# Editing a minibinder against a TrmB domain protein

The target is the transcription regulator TrmB C-terminal domain-containing protein from a Candidatus Verstraetearchaeota archaeon.

Target sequence: MRISCYTSGEFDEHLRKSLSDPSYKRVYVVSTYLNKDVAKLLALGARDKKIWIIVKIMSYTRKSIRESIKQAIRYLKKEAKGRVRVRRNEDLTLNMFILLRGQRATKREQGELLVVSYPTPSPRSEKAIKKCGFVMFSSTDSKEVTEARAVFDKLWAESLVFKL

Starting binder: MKKDKISFADFLLTPRVKIDGNKIFVFAEKDGKRFVVVLKSDDDDLDLRTFPFDYSQLKEYKD

The two are predicted to dock like this:
């Protein structure tokens, strides 16, 4: 597994490149927020991929944030039709993308794992935070990618169908 | 178990990151126990573009 310091633009570019790779056929997403820019990238990926998404939505989520997430999901479902499935969960701190080769789940998955974390700054680290808006953990190791899918499957089973 | 180690699945469910000077602190939790590993840049400014990370190096700590 690797750790990378990215700007938001560098993360978006990495995600765009991975979602454009035709060898990936299945995408599993856990996100504490989903904006329209990420939804556009996922919609392009959904042209040739199936996508499963778990979003964080709580009862106390601000109305504007909730509506922004709903709009992003509405856009994505319109563009991707039946290729995207969405569930909601309240107890998420994980931001994860799993991109898998092949159309069917296997015992030994091949693909890419991306885990995003937002670093907590300190007064001494303000300069570094400008250079590193995102910390990304990444792996192409089959064991780690397969274990990440198992974590997703458990969260998916615990999540509720998202109705617009 | 005798272990102060964390599983990959437990790490994935709980990752937190703090940056302080030329150090990145990676935290995880399991069963109320806290785990950390410190990654250090060699220079005065943080130059953390991309380098190896091994979740099995997370070790339990106390305040």
């Amino acid at each position: 597994m690797r750790i990378s310091c990215y700007t938001s633009g560098e993360f978006d570019e990495h995600l765009r490149k991975s979602l454009s790779d035709p060898s990936y056929k299945r995408v599993y997403v856990v996100s504490t927020y989903l904006n329209k820019d990420v939804a556009k990238l996922l919609a392009l990926g959904a042209r040739d991929k199936k996508i499963w998404i778990i979003v964080k939505i709580m009862s106390y989520t601000r109305k504007s944030i909730r509506e922004s997430i709903k709009q992003a999901i509405r856009y994505l479902k319109k563009e991707a039709k039946g290729r995207v499935r969405v569930r909601r969960n309240e107890d998420l701190t994980l931001n994860m993308f799993i991109l898998l080769r092949g159309q069917r789940a296997t015992k030994r998955e091949q693909g890419e794992l991306l885990v995003v974390s937002y670093p907590t700054p300190s007064p001494r680290s303000e300069k570094a935070i400008k250079k590193c808006g995102f910390v990304m953990f990444s792996s192409t190791d089959s064991k780690e990618v397969t274990e990440a899918r198992a974590v997703f499957d458990k969260l998916w089973a615990e999540s509720l169908v998202f109705k617009l | 178990m005798k272990k102060d180690k964390i599983s990959f699945a437990d790490f994935l469910l709980t990752p937190r990151v703090k940056i302080d000077g030329n150090k990145i602190f990676v935290f995880a939790e399991k069963d109320g126990k806290r785990f950390v590993v410190v990654l250090k840049s060699d220079d005065d400014d943080l130059d953390l573009r991309t380098f190896p990370f091994d979740y099995s190096q997370l070790k339990e700590y106390k305040d």

All structures and effects on binding here are computed rather than measured, so they may be mistaken.

## L39F, D47S, R49T

The binder's strand residue Leu39 rests on target Ile3. In a binder loop, Asp47 has no steady partner, while Arg49 hydrogen-bonds backbone to backbone with target Cys5. What do L39F, D47S and R49T do?

Prediction: They are expected to enhance affinity, and this variant becomes the current lead. Phe39 keeps the Ile3 contact, perhaps filling the space better. The Cys5 bond goes, but binder Thr50 gains hydrogen bonds to target Arg2 and Ile3. No single edit can be credited.

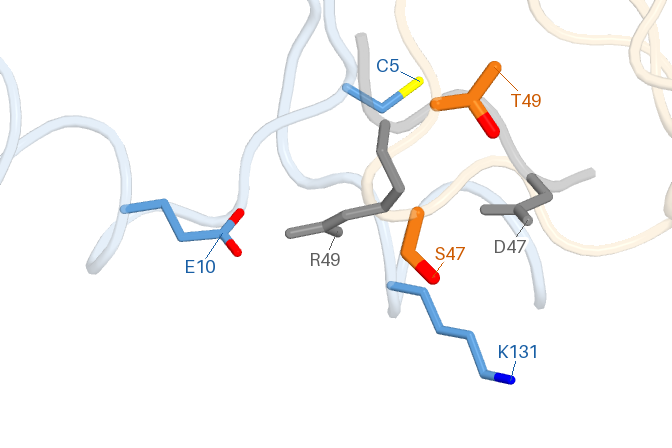
R49T and D47S near target Cys5 and Lys131, with old side chains gray, new ones orange and target residues blue. The close-ups each come from a single predicted structure, whose polar contacts are dashed; only those that persist from model to model count as bonds in the text.

## L13K, F53L

Binder helix residue Leu13 lies against target Val151 and Leu155, and strand residue Phe53 against target Met1, Ile3 and Phe137. How do L13K and F53L fare?

Prediction: The pair is expected to reduce affinity sharply. Both positions keep their backbone hydrogen bonds, but Lys13 loses its nonpolar partners and Leu53 no longer packs against Met1. Lost hydrophobic contact is the likely cause.

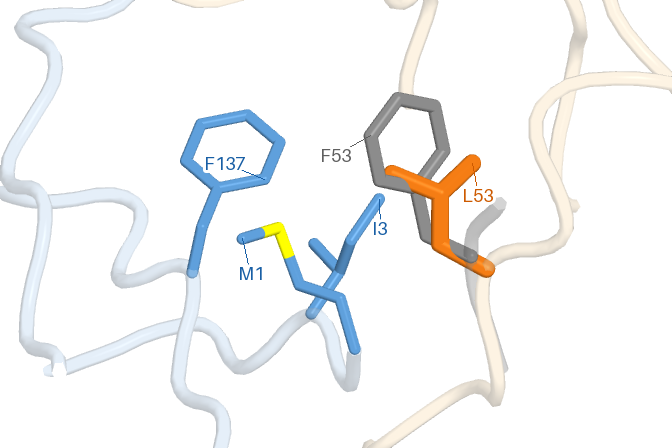
F53L beside target Met1, Ile3 and Phe137.

## L12A, L46E, F53R

Binder helix residue Leu12 meets target Met96, Ala148 and Val151, loop residue Leu46 meets target Cys5, and Phe53 covers the patch around target Ile3. What follows from L12A, L46E and F53R?

Prediction: Greatly reduced affinity is expected, and the binder cannot be placed reliably. Shrinking one nonpolar side chain and charging the others plausibly undermines the fit.

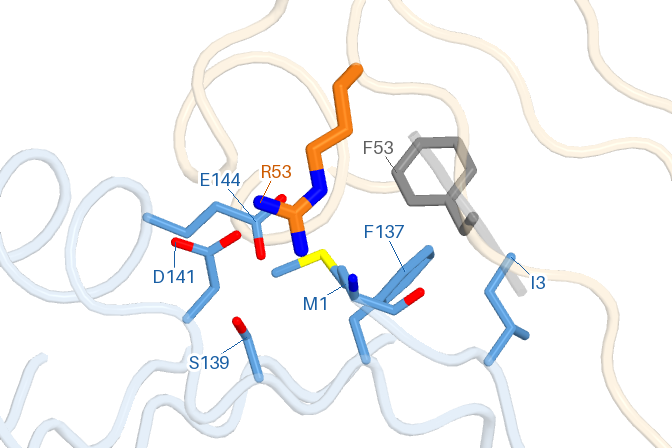
F53R laid onto the current lead's pose, near target Met1, Ile3 and Phe137.

## L12F, P52W, F53Y

Binder Leu12 and Phe53 occupy nonpolar patches, while strand residue Pro52 grazes target Met1 and Arg2. What if L12F, P52W and F53Y enlarge them?

Prediction: This is expected to reduce affinity greatly. Tyr53 keeps its contacts and Trp52 leans on Arg2, but Phe12 shifts to target Leu94, Leu113 and Val115, and binder Leu13 loses its packing. The added bulk may displace the helix.

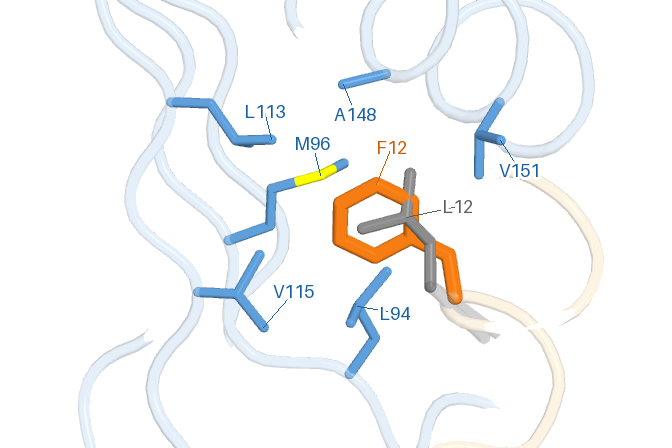
L12F among target Leu94, Met96, Val115 and Val151.

## F11Y, V17A, D45N

Binder helix residue Phe11 touches target Phe137, and loop residue Asp45 brushes target Lys131. The binder's strand residue Val17 contacts target Ser117, Pro119, Val135 and Phe137, pairing backbones with Thr120. What comes of F11Y, V17A and D45N?

Prediction: A large reduction in affinity is expected. Ala17 loses Pro119 and the Thr120 bond, Tyr11 hardly reaches Phe137, and Asn45 has no lasting contact. The binder probably covers this hydrophobic surface less well.

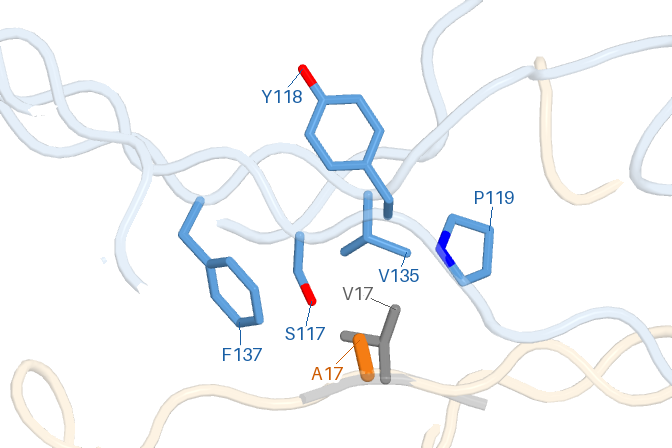
V17A beside target Ser117, Pro119, Val135 and Phe137.

## L12F, D20G, F53D

Binder strand residue Asp20 forms a salt bridge with target Arg124, while Leu12 and Phe53 sit against target Val151 and Phe137, respectively. How do L12F, D20G and F53D compare?

Prediction: They are expected to reduce affinity severely, and no dependable bound arrangement emerges. A charge on a nonpolar patch, helix crowding and removal of the salt bridge could all contribute.

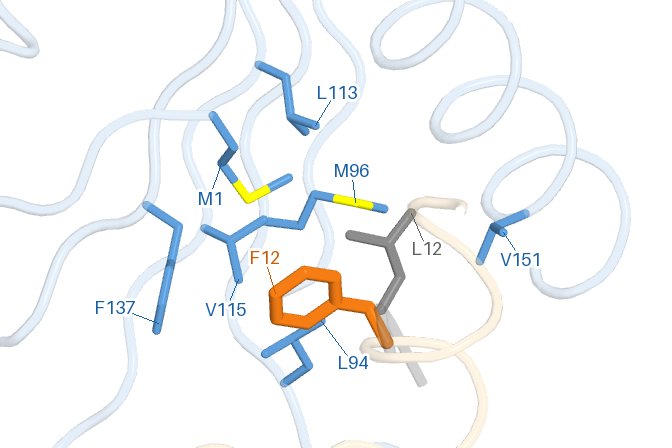
L12F near target Leu94, Met96, Leu113 and Val151.

## F39V, D54S

Binder Phe39 touches target Ile3, and loop residue Asp54 lies near the similarly charged target Glu144. What is the effect of F39V and D54S?

Prediction: The variant is expected to reduce affinity. Ser54 removes the like-charge pairing and Val39 still reaches Ile3, but binder Thr50 loses its bonds to target Arg2 and Ile3. A larger residue at 39 may help seat this region.

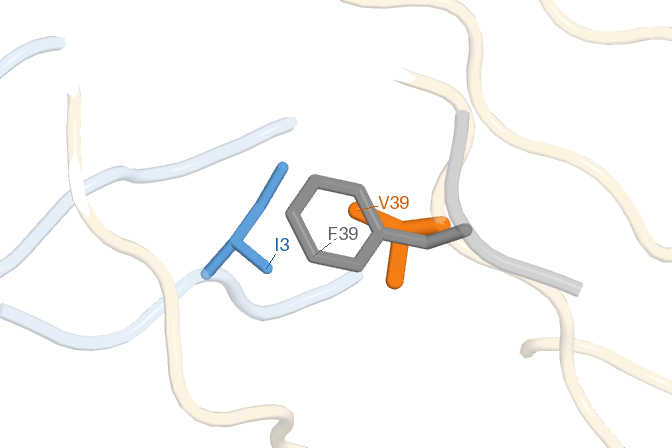
F39V beside target Ile3.

## A9H, L12G, G21F

On the binder helix, Ala9 skims target Glu147 and Val151, while Leu12 nestles against Val151 and its neighbours. Binder loop residue Gly21 grazes target Arg124 and Ala128. What about A9H, L12G and G21F?

Prediction: Sharply reduced affinity is expected, with the binder's position left uncertain. Glycine may strip away packing and loosen the helix, though either bulky addition could also interfere.

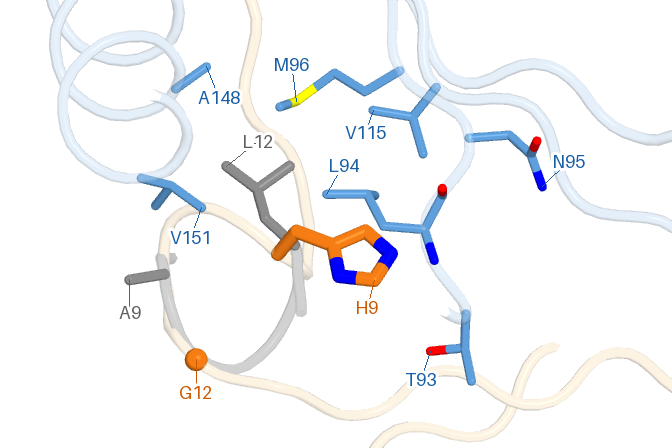
L12G and A9H laid onto the current lead's pose, near target Met96, Ala148 and Val151.

## F8L, F11W, V17I

Binder helix residue Phe8 contacts target Met1, Leu113, Glu144 and Glu147, and binder Phe11 and Val17 share target Phe137. Where do F8L, F11W and V17I lead?

Prediction: Together they are expected to reduce affinity. Leu8 keeps only the glutamates, Ile17 retains its partners, and Trp11 adds target Met1 and Val115. Binder Leu13 loses target Val151, suggesting that the helix shifts.

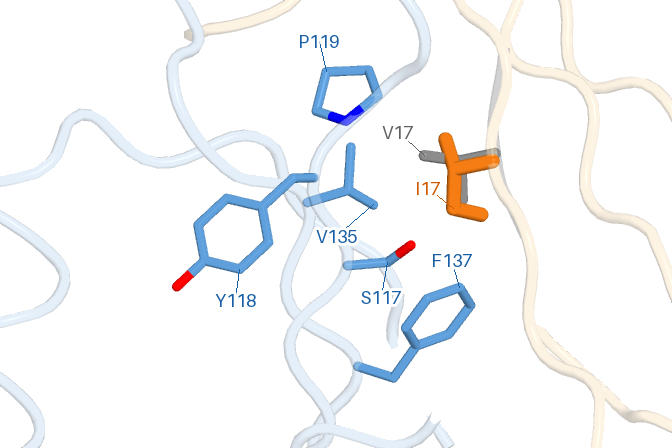
V17I beside target Ser117, Pro119, Val135 and Phe137.

## F8I, L12M, L13P

Binder Phe8, Leu12 and Leu13 line the target's helical surface from Glu144 to Leu155, and Leu13's backbone bonds to target Thr93. What happens with F8I, L12M and L13P?

Prediction: These edits are expected to reduce affinity greatly. Met12 finds nonpolar partners, but Ile8 loses target Met1 and Glu144, and Pro13 gives up both the packing and the hydrogen bond. Proline may also distort the helix.

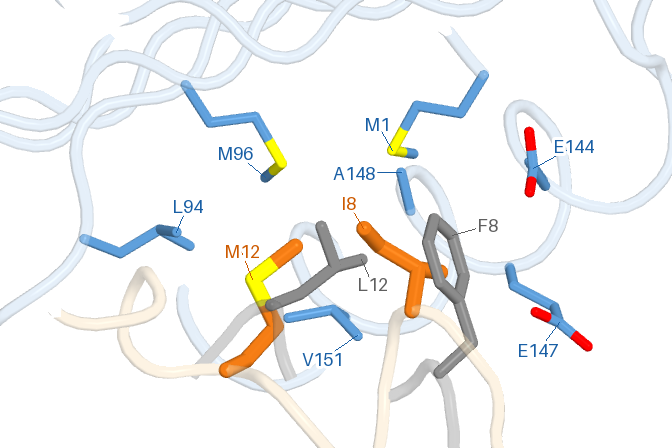
L12M and F8I near target Met1, Met96, Glu147 and Val151.

## P15V, I24L

Binder loop residue Pro15 only brushes target Leu94, Val115 and Ser117, and strand residue Ile24 scarcely reaches target Cys5. How do P15V and I24L fare?

Prediction: Enhanced affinity is expected, making this the current lead. Val15 now meets target Phe137, and Leu24 meets target Ile3 and Val135. Together they probably turn glancing contacts into snug hydrophobic ones.

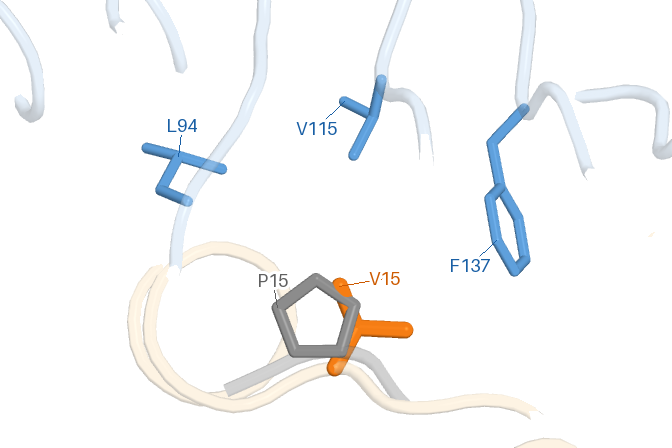
P15V near target Leu94, Val115 and Phe137.

## L12T, P52E

Binder Leu12 now rests on target Ala148 and Val151, and Pro52 grazes target Met1. What do L12T and P52E do?

Prediction: Affinity is expected to stay about the same, so the current lead stands. Thr12 makes only light contact, while Glu52 forms a salt bridge with target Arg2. The changes may offset each other.

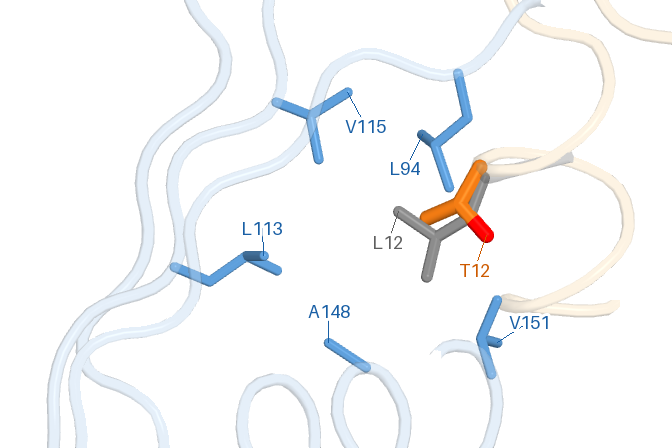
L12T among target Leu94, Val115, Ala148 and Val151.

## L46I, P52D

Binder Leu46 lies against target Cys5, with Pro52 just reaching target Met1. What follows from L46I and P52D?

Prediction: Little change in affinity is expected, and neither edit is kept. Ile46 brushes target Cys5 and Ala128, and Asp52 brushes target Met1 and Arg2. Both positions seem peripheral.

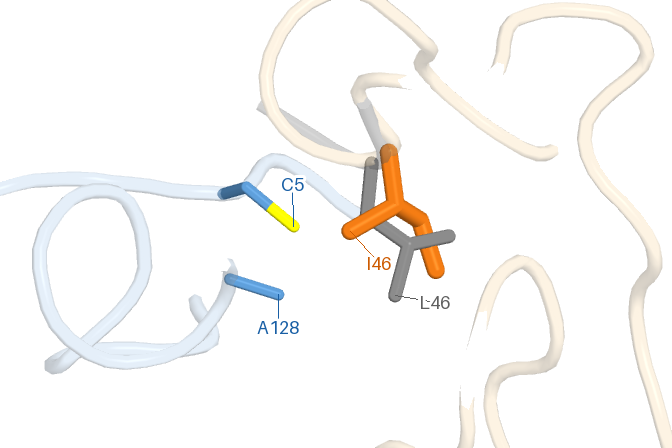
L46I near target Cys5 and Ala128.

## L12Y, I19K, L46E

Binder strand residue Ile19 sits among target Pro119, Ser125 and Cys132. Binder Leu12 touches target Ala148 and Val151, and Leu46 touches target Cys5. What comes of L12Y, I19K and L46E?

Prediction: The combination is expected to reduce affinity steeply. Tyr12 gains hydrogen bonds, but binder Leu13 loses target Thr93 and Val151. Lys19 retains only Cys132, and Glu46 leaves Cys5. Helix crowding and charges replacing nonpolar contacts are plausible causes.

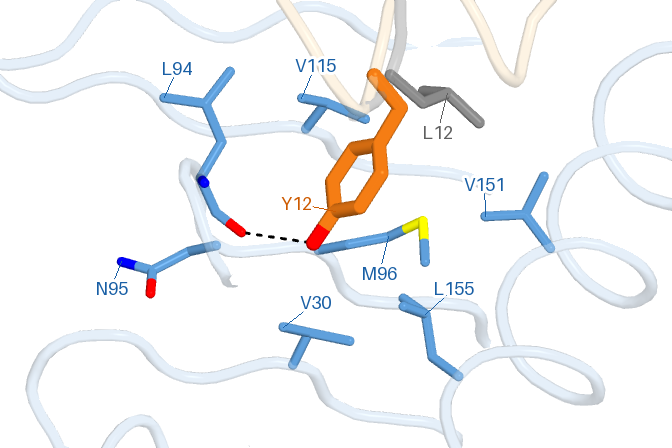
L12Y among target Leu94, Met96, Val115 and Val151.

## F8V, L24A

Binder Phe8 spans target Met1, Leu113, Glu144 and Glu147, while Leu24 covers target Ile3 and Val135. What if F8V and L24A shorten them?

Prediction: A large reduction in affinity is expected. Val8 touches only the glutamates and Ala24 has no stable partner, so hydrophobic surface is probably left uncovered.

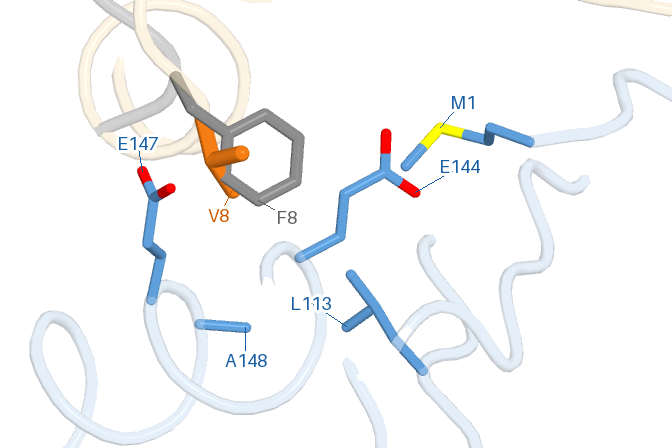
F8V near target Met1, Leu113, Glu144 and Glu147.

## F8L, P52D

Binder Phe8 reaches target Met1 and Leu113 as well as the glutamates, and Pro52 skims Met1. How do F8L and P52D compare?

Prediction: They are expected to leave affinity roughly unchanged and are not carried forward. Leu8 loses Met1 and Leu113, and Asp52 remains marginal. This suggests that the ring at position 8 is dispensable, and that L24A mattered in the previous variant.

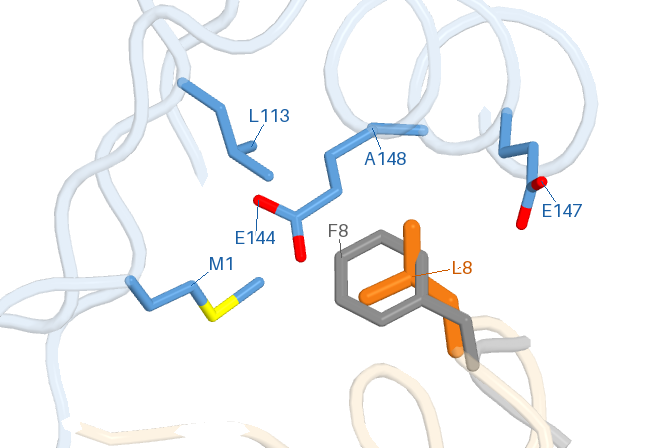
F8L beside target Met1, Leu113, Glu144 and Glu147.

## F8L, D20E, V37R

Binder Phe8 has those same partners, Asp20 lightly touches target Ser122, Arg124 and Ser125, and binder strand residue Val37 has no regular contact. What about F8L, D20E and V37R?

Prediction: Similar affinity is expected, and the current lead stays. Leu8 again keeps the glutamates. Neither Glu20 nor Arg37 engages the target steadily, which may explain why little changes.

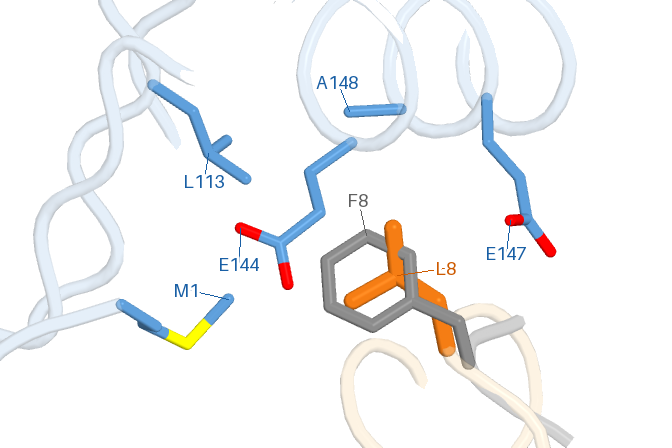
F8L near target Met1, Leu113 and Ala148.

## What does this target want from a binder?

The best design carries P15V, I24L, L39F, D47S and R49T, which together are expected to enhance affinity greatly over the start.

Final binder: MKKDKISFADFLLTVRVKIDGNKLFVFAEKDGKRFVVVFKSDDDDLSLTTFPFDYSQLKEYKD

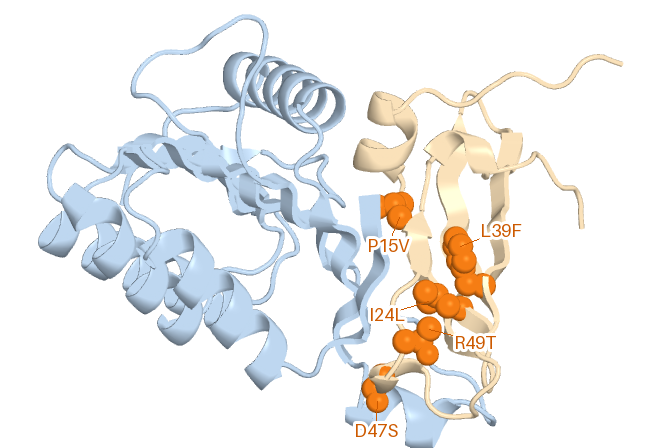
The final complex, with the target pale blue, the binder pale orange and side chains that differ from the start as orange spheres.

The predictions favor a broad hydrophobic face secured by backbone hydrogen bonds from binder positions 13, 17, 51 and 53. On the binder helix, that means phenylalanine or leucine at 8, Phe11, Leu13 and a moderately sized residue at 12, where threonine is tolerated alongside Glu52.

Elsewhere they favor aliphatic binder residues Val15, Val17, Ile19 and Leu24 over the surface around target Pro119, Val135 and Phe137, and aromatic binder residues Phe39, Phe51 and Phe53 around target Ile3. Binder positions 20, 37 and 52 accept charge.

Although each was tested only alongside other edits, the changes to avoid appear to be charge at 13, 19, 46 or 53, proline at 13, tiny or aromatic residues at 12, and smaller side chains at 17, 24 or 39.